# Nanobody edits at the helical face of a response regulator

The target, a response regulator from an Acidobacteriaceae bacterium, poses a problem of mixed chemistry. Its site sets leucine, methionine, proline and phenylalanine among acidic side chains and an arginine, so a binder must cover nonpolar surface while accommodating nearby charges.

Target sequence: MKVLVADDDRDQLSLRCMLLGRSGFETLPAGTAAFALDLAAAHRPSCAVLDLRFPTRERGLQLIRDLKALDPALRIVVLTGADAHRLAQAPEKTLIDAIITKGSPSSALIEKLRAFASQPGCDG

Starting nanobody: QVQLVESGGGLVQAGGSLRLSCAASGRLTIDYVIGWFRQAPGKEREFVAAIFLINNFTYYADSVKGRFTISRDNAKNTVYLQMNSLKPEDTAVYYCAAVDIVRYYPGDAERYEYWGQGTQVTVSS

The two are predicted to dock like this:
Amino acid sequence: MKVLVADDDRDQLSLRCMLLGRSGFETLPAGTAAFALDLAAAHRPSCAVLDLRFPTRERGLQLIRDLKALDPALRIVVLTGADAHRLAQAPEKTLIDAIITKGSPSSALIEKLRAFASQPGCDG
Amino acid sequence: QVQLVESGGGLVQAGGSLRLSCAASGRLTIDYVIGWFRQAPGKEREFVAAIFLINNFTYYADSVKGRFTISRDNAKNTVYLQMNSLKPEDTAVYYCAAVDIVRYYPGDAERYEYWGQGTQVTVSS
Repeated sequence: MKVLVADDDRDQLSLRCMLLGRSGFETLPAGTAAFALDLAAAHRPSCAVLDLRFPTRERGLQLIRDLKALDPALRIVVLTGADAHRLAQAPEKTLIDAIITKGSPSSALIEKLRAFASQPGCDG
Repeated sequence: QVQLVESGGGLVQAGGSLRLSCAASGRLTIDYVIGWFRQAPGKEREFVAAIFLINNFTYYADSVKGRFTISRDNAKNTVYLQMNSLKPEDTAVYYCAAVDIVRYYPGDAERYEYWGQGTQVTVSS
């Protein structure tokens, strides 16, 4: 399964790519919104794992809108800190398939992605 | 700190192959992307291919897809560009370069922190 990983933090991007790679996912790393969109268009990943601040909350929400416009089937997982409540009030919440609080066990992300990978199509 | 040295350039007939090497001296961490660029006389530097050291993800310019392959040997701290089915249009000085994974964007040469000196590739008809 191809997973787009978007984070403008060098250490976090590298850590997530290593974590997901060890779990059997093919990762597409992006440090900018522009490259994230190019990867999504060219490689059509099944899921995207996005830091909400990328580099700002506003820019992260814009990326979510742009990715869903590009590929409505793309499942979006958002990683967020203490701002999870504010995200629940955002209009973009309807575009987000999962929210994972930073500080959660790494298994939480892996299990969510595996659940998406095992889901049949809309009618299946 | 980090020096990049290209080798393997030369003269080759159209349809032929060459393998370029980019050897790094110093420490390239897995947080880097290694790219190849090329520059023909009178033209701007053009992106060719890149490899992400974190997971070996590769990205290619459309003009070389299917003909060129980027790879690496982590034990030798070396990145390779295998160039097959060469055309006269591939004639250029080829440069390897390194950029931080979070700054990477294809074709954006200004973001690259380290550059090699270049190696000439000449493809005759």

Every structure and outcome here is computed, and none comes from experiment. Residues are numbered sequentially along each chain, without an antibody numbering scheme. Target residues are labelled as such, and all others belong to the binder. Each mutant is made from and compared with the current lead, initially the starting nanobody.

## 1. F52R

F52, in CDR2, rests against target P29 and F35. With arginine there, the nanobody is predicted to bind far more weakly. No reliable bound structure emerges, possibly because a charged group suits this nonpolar patch poorly.

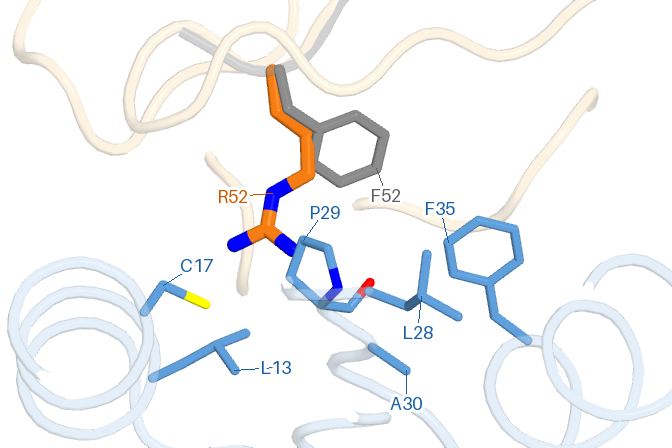
F52R, overlaid on the earlier design's pose near target P29 and F35, with the old side chain gray, the new one orange and target residues blue. Here and below, any dashes link polar atoms that lie close in one sampled model; a bond that most other predictions lack is treated as absent in the text.

## 2. P106D

P106, in CDR3, lies against target F35. Its replacement by aspartate is disfavored by the calculation. D106 only grazes the ring, and a carboxylate is probably a poor substitute for proline's nonpolar surface.

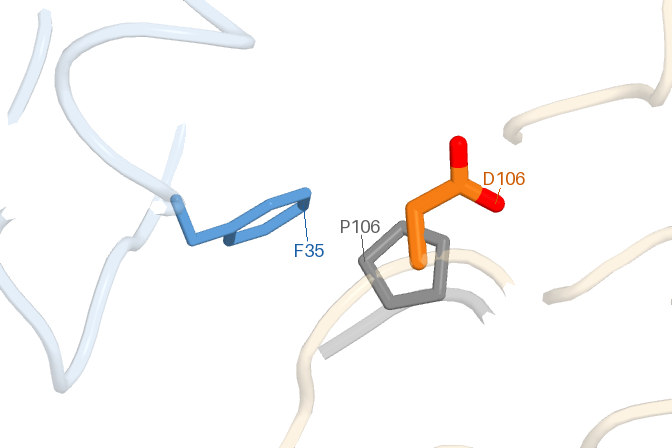
P106D beside target F35.

## 3. P106V

Valine now replaces the same proline next to target F35. This mutant underperforms in silico. V106 keeps the contact, so nonpolar packing alone seems insufficient, and proline's restraint on the backbone may matter.

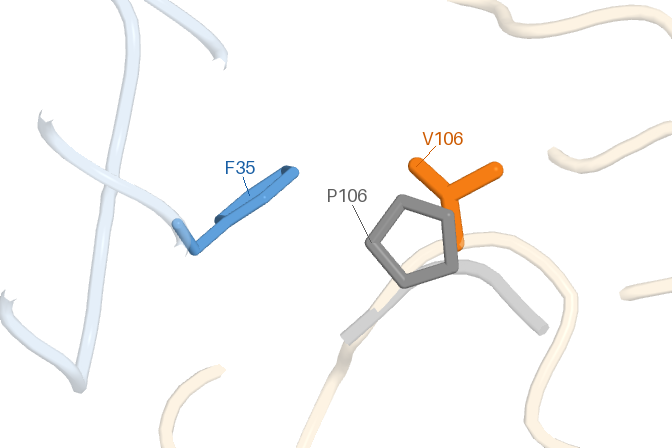
P106V beside target F35.

## 4. Y59R, I101F, P106L

Y59 in CDR2 and P106 both contact target F35, while I101 in CDR3 meets target L13 and P29. Together the edits are predicted to destabilize the complex severely. R59 hydrogen-bonds to target H43 and F101 adds target R10 and S14, but L106 scarcely reaches target F35 and I30 leaves target M18. Reduced cover of the phenylalanine may contribute, though no edit is isolated.

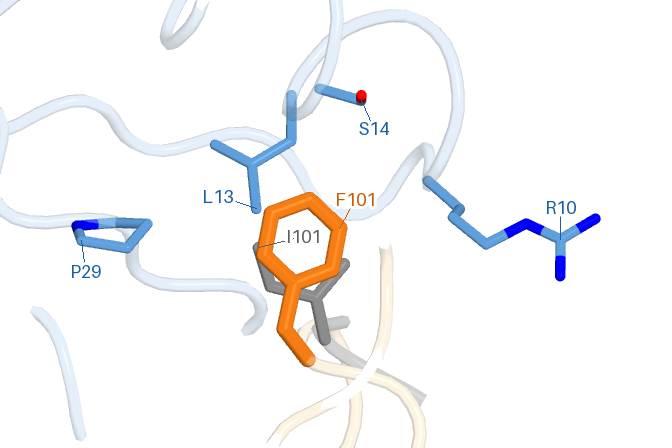
I101F among target R10, L13, S14 and P29.

## 5. D31E, I54N, F57W

D31 in CDR1 forms a salt bridge with target R10 and a hydrogen bond with target S14, close to the like charge of target D11. In CDR2, I54 contacts target S14 and M18, and F57 contacts target L28, L39 and H43. The calculation strongly disfavors the combination. Its placement is uncertain, leaving the cause unresolved.

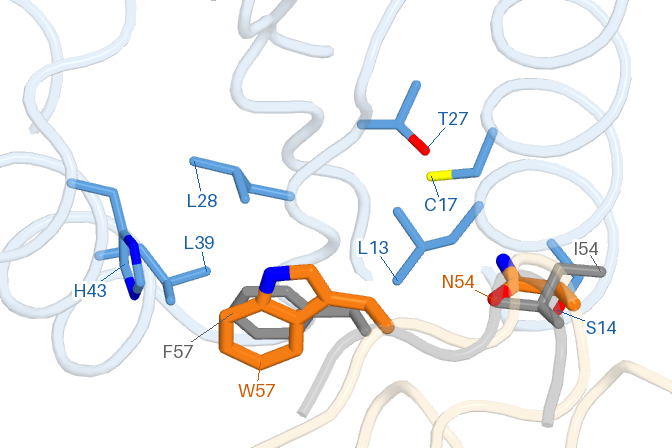
F57W and I54N near target S14, C17, L28, L39 and H43.

## 6. D31N, F52V, I54V

D31 pairs with target R10 beside target D11, F52 covers target P29 and F35, and I54 meets target S14 and M18. This mutant is predicted to bind more tightly and becomes the current lead, carrying all three edits forward.

N31 gives up the salt bridge but hydrogen-bonds to both target D11 and S14. V52 only brushes target P29, and V54 adds target C17. Elsewhere, Y104 gains a hydrogen bond to the backbone of target P29, Y59 moves from target F35 to L39, and F57 trades target L39 for E26. Relief of charge repulsion and closer seating on smaller side chains are both plausible, but credit cannot be divided.

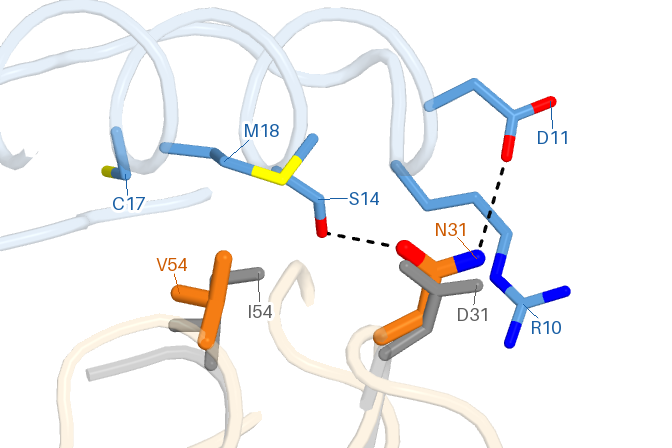
D31N and I54V with target R10, D11, S14, C17 and M18.

## 7. P106A

In the current lead, P106 still sits against target F35. Alanine is predicted to diminish binding. A106 makes only marginal contact, and Y104 loses its packing and hydrogen bond at target P29. As with the other replacements, this suggests that proline helps shape CDR3.

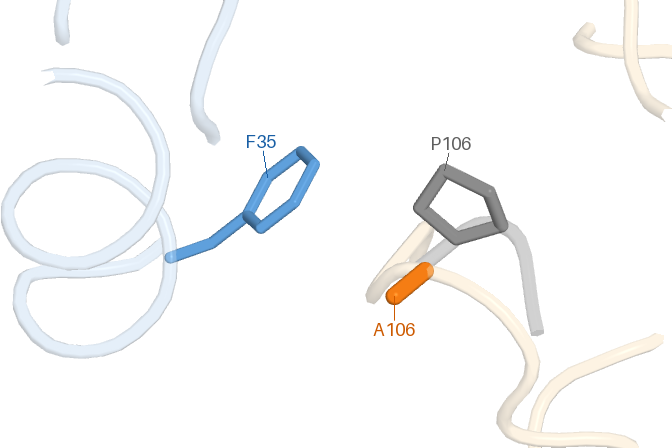
P106A beside target F35.

## 8. D100Y

D100 in CDR3 forms the current lead's salt bridge to target R10. The tyrosine mutant underperforms in silico by a wide margin. It has no dependable bound pose, and loss of the charge pair is a likely reason, perhaps compounded by bulk.

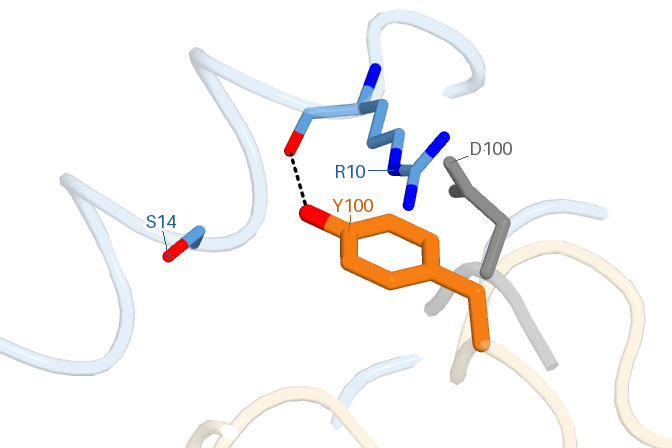
D100Y near target R10 and S14.

## 9. I30V, F57Y, Y104R

I30 in CDR1 touches target M18, and F57 touches target E26, L28 and H43. Y104 lies on target P29 and F35 and bonds to the former's backbone. Predicted binding is much weaker after these edits. The complex cannot be modelled with confidence; placing a charge on the nonpolar patch is one untested explanation.

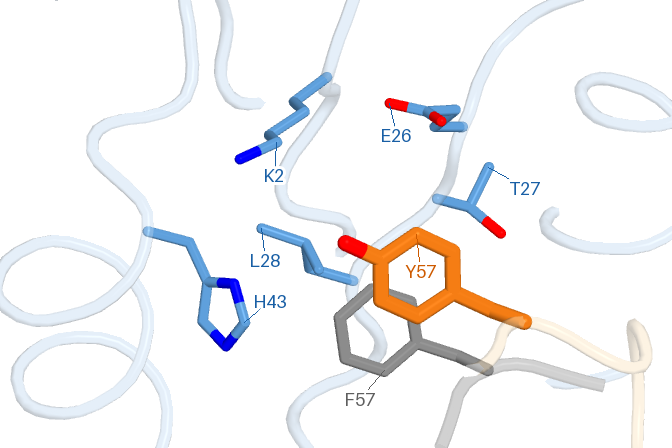
F57Y near target E26, L28 and H43.

## 10. Y105M

Y105 in CDR3 packs against target F35 and D38 and hydrogen-bonds to the aspartate. Methionine is predicted to destabilize the complex. M105 retains target F35, which Y59 also regains, but loses target D38. The tyrosine's hydroxyl therefore appears useful.

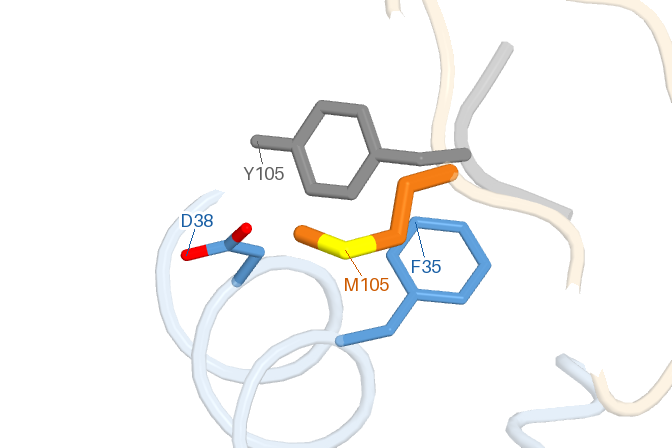
Y105M with target F35 and D38.

## 11. Y59V

Y59 reaches target L39. Shortening it to valine is strongly disfavored by the calculation. V59 makes no persistent target contact, and Y104 comes away from target P29. Although F57 picks up target L39, the tyrosine may be needed to support the neighboring CDR3 arrangement.

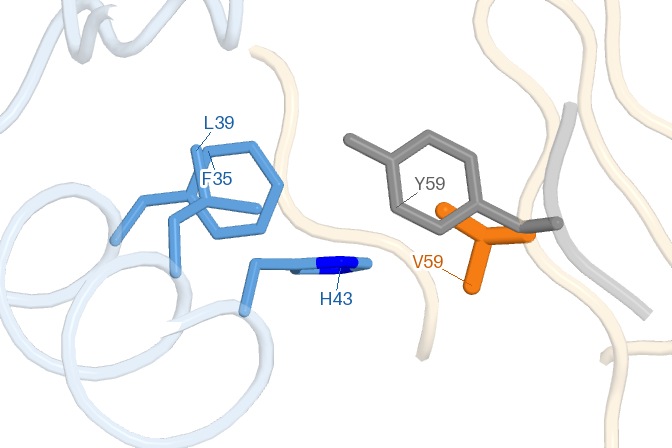
Y59V near target F35, L39 and H43.

## 12. Y32N, N55L, Y59H

Y32 in CDR1 skims target R10, N55 in CDR2 hydrogen-bonds to the side chain and backbone of target T27, and Y59 contacts target L39. The edits are predicted to diminish binding sharply. No convincing pose results. Leucine's side chain cannot make those hydrogen bonds, but the other edits may also contribute.

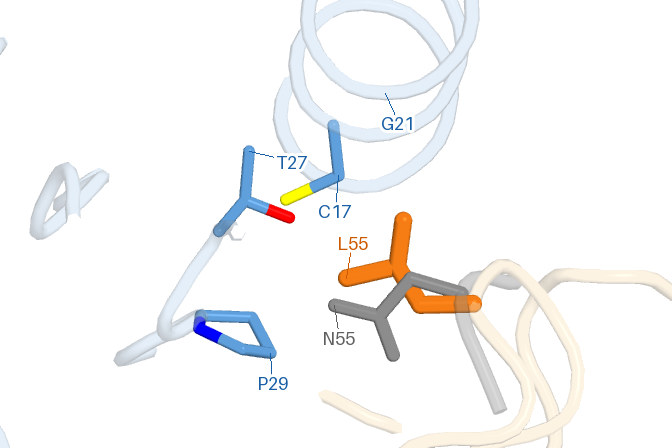
N55L near target C17, G21, T27 and P29.

## 13. I30L, Y59V, D100N

I30 contacts target M18, Y59 contacts target L39, and D100 pairs with target R10. This mutant greatly underperforms in silico. L30 barely reaches the target, V59 holds no stable contact, and N100 stays against target R10 without a salt bridge. Y59V alone already causes a large predicted loss, so the cost of the other two is unknown.

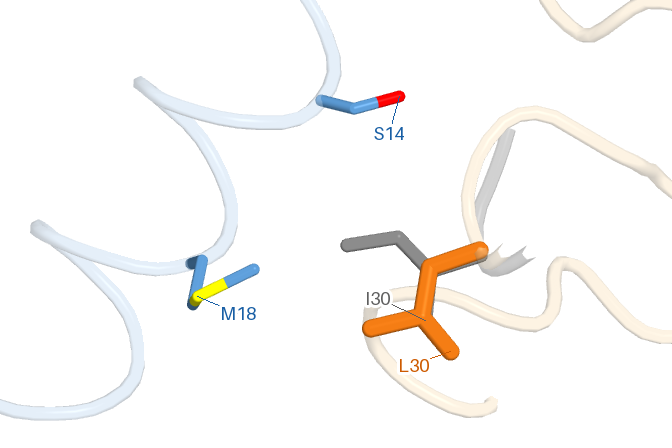
I30L near target S14 and M18.

## 14. T29P

T29 in CDR1 makes only glancing contact with target R10. With proline there, much weaker binding is predicted. The new residue has no lasting target contact, I30 leaves target M18, and N31 loses target R10 and D11. Proline probably distorts the loop that positions these neighbors.

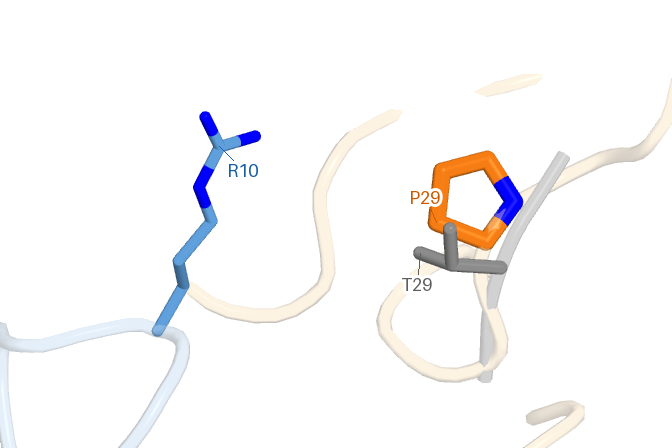
The binder's T29P edit near target R10.

## 15. F57L

F57 spans target E26, L28 and H43. Leucine is predicted to boost binding, and the edit joins the current lead. L57 contacts only target L28. A smaller aliphatic group may fit better between the polar neighbors, although the contacts alone do not explain the gain.

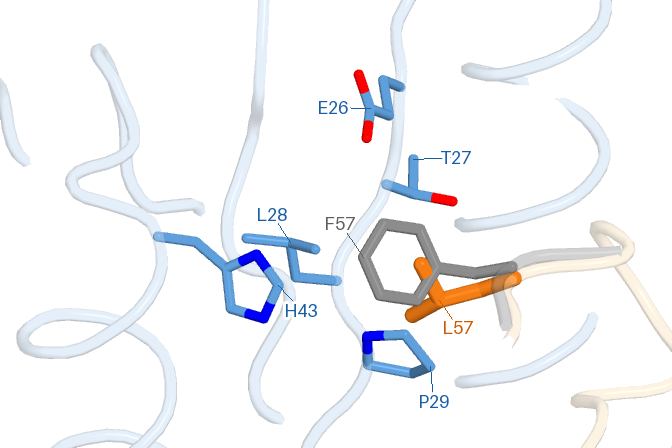
F57L with target E26, L28 and H43.

## 16. I101A

I101 fits among target R10, L13 and P29. Alanine is predicted to destabilize the complex greatly. No trustworthy bound structure is obtained, probably because a methyl group leaves this central, largely nonpolar space unfilled.

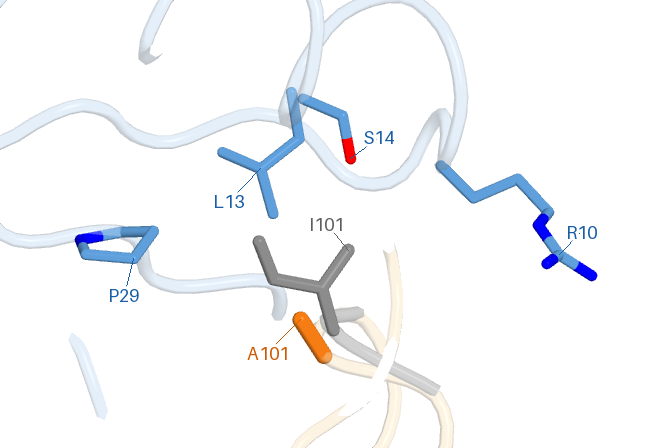
I101A among target R10, L13, S14 and P29.

## 17. D100W, I101M, V102T

In CDR3, D100 pairs with target R10, I101 contacts target R10, L13 and P29, and V102 contacts target D8, D9, R10 and L13. The calculation heavily disfavors this mutant. Its pose is unresolved. Losing the salt bridge may again matter, but the edits' effects cannot be separated.

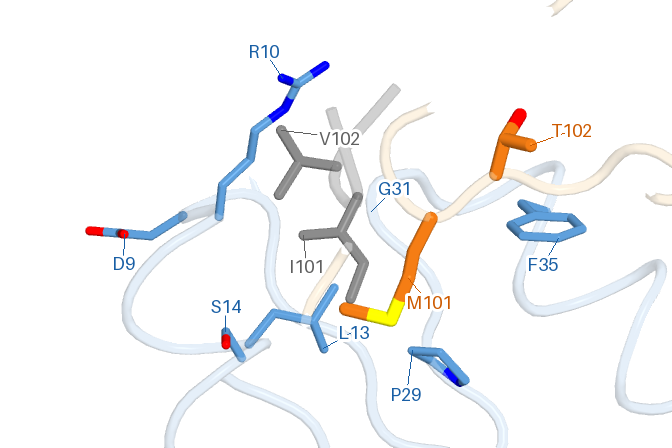
I101M and V102T near target D9, R10, L13 and P29.

## 18. I30T

I30 rests on target M18. Threonine leaves predicted binding essentially unchanged, and the current lead keeps isoleucine. T30 loses the methionine and just brushes target S14, suggesting that this peripheral contact contributes little.

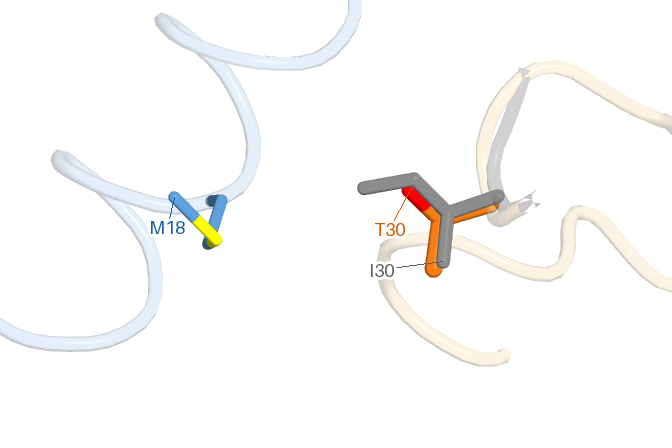
I30T near target M18.

## The best design and what the target favors

The best design carries D31N, F52V, I54V and F57L. It is predicted to bind far more tightly than the starting nanobody, with a confidently modelled interface.

Final nanobody: QVQLVESGGGLVQAGGSLRLSCAASGRLTINYVIGWFRQAPGKEREFVAAIVLVNNLTYYADSVKGRFTISRDNAKNTVYLQMNSLKPEDTAVYYCAAVDIVRYYPGDAERYEYWGQGTQVTVSS

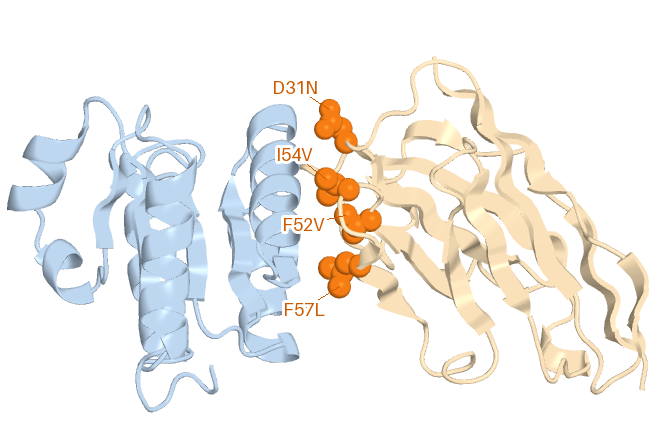
The final complex, with the target pale blue, the binder pale orange and side chains that differ from the start as orange spheres.

The predictions favor a CDR3 with aspartate at 100 opposite target R10, a substantial aliphatic side chain at 101 against target L13 and P29, tyrosine at 105 for target D38, and proline at 106 against target F35. In CDR2, they favor tyrosine at 59 and leucine over phenylalanine at 57, facing target L28.

A neutral amide at 31, beside target D11, is favored as a set with valines at 52 and 54. N55, V102 and Y104 also carry modelled contacts, but are never edited alone. Position 30 tolerates threonine.

The calculations argue against arginine at 52, proline at 29, shrinking 59 to valine or 101 to alanine, and trading the charge at 100 for aromatic bulk. Overall, they favor well-fitted nonpolar side chains over target L13, L28, P29 and F35, bordered by polar groups matched to their partners.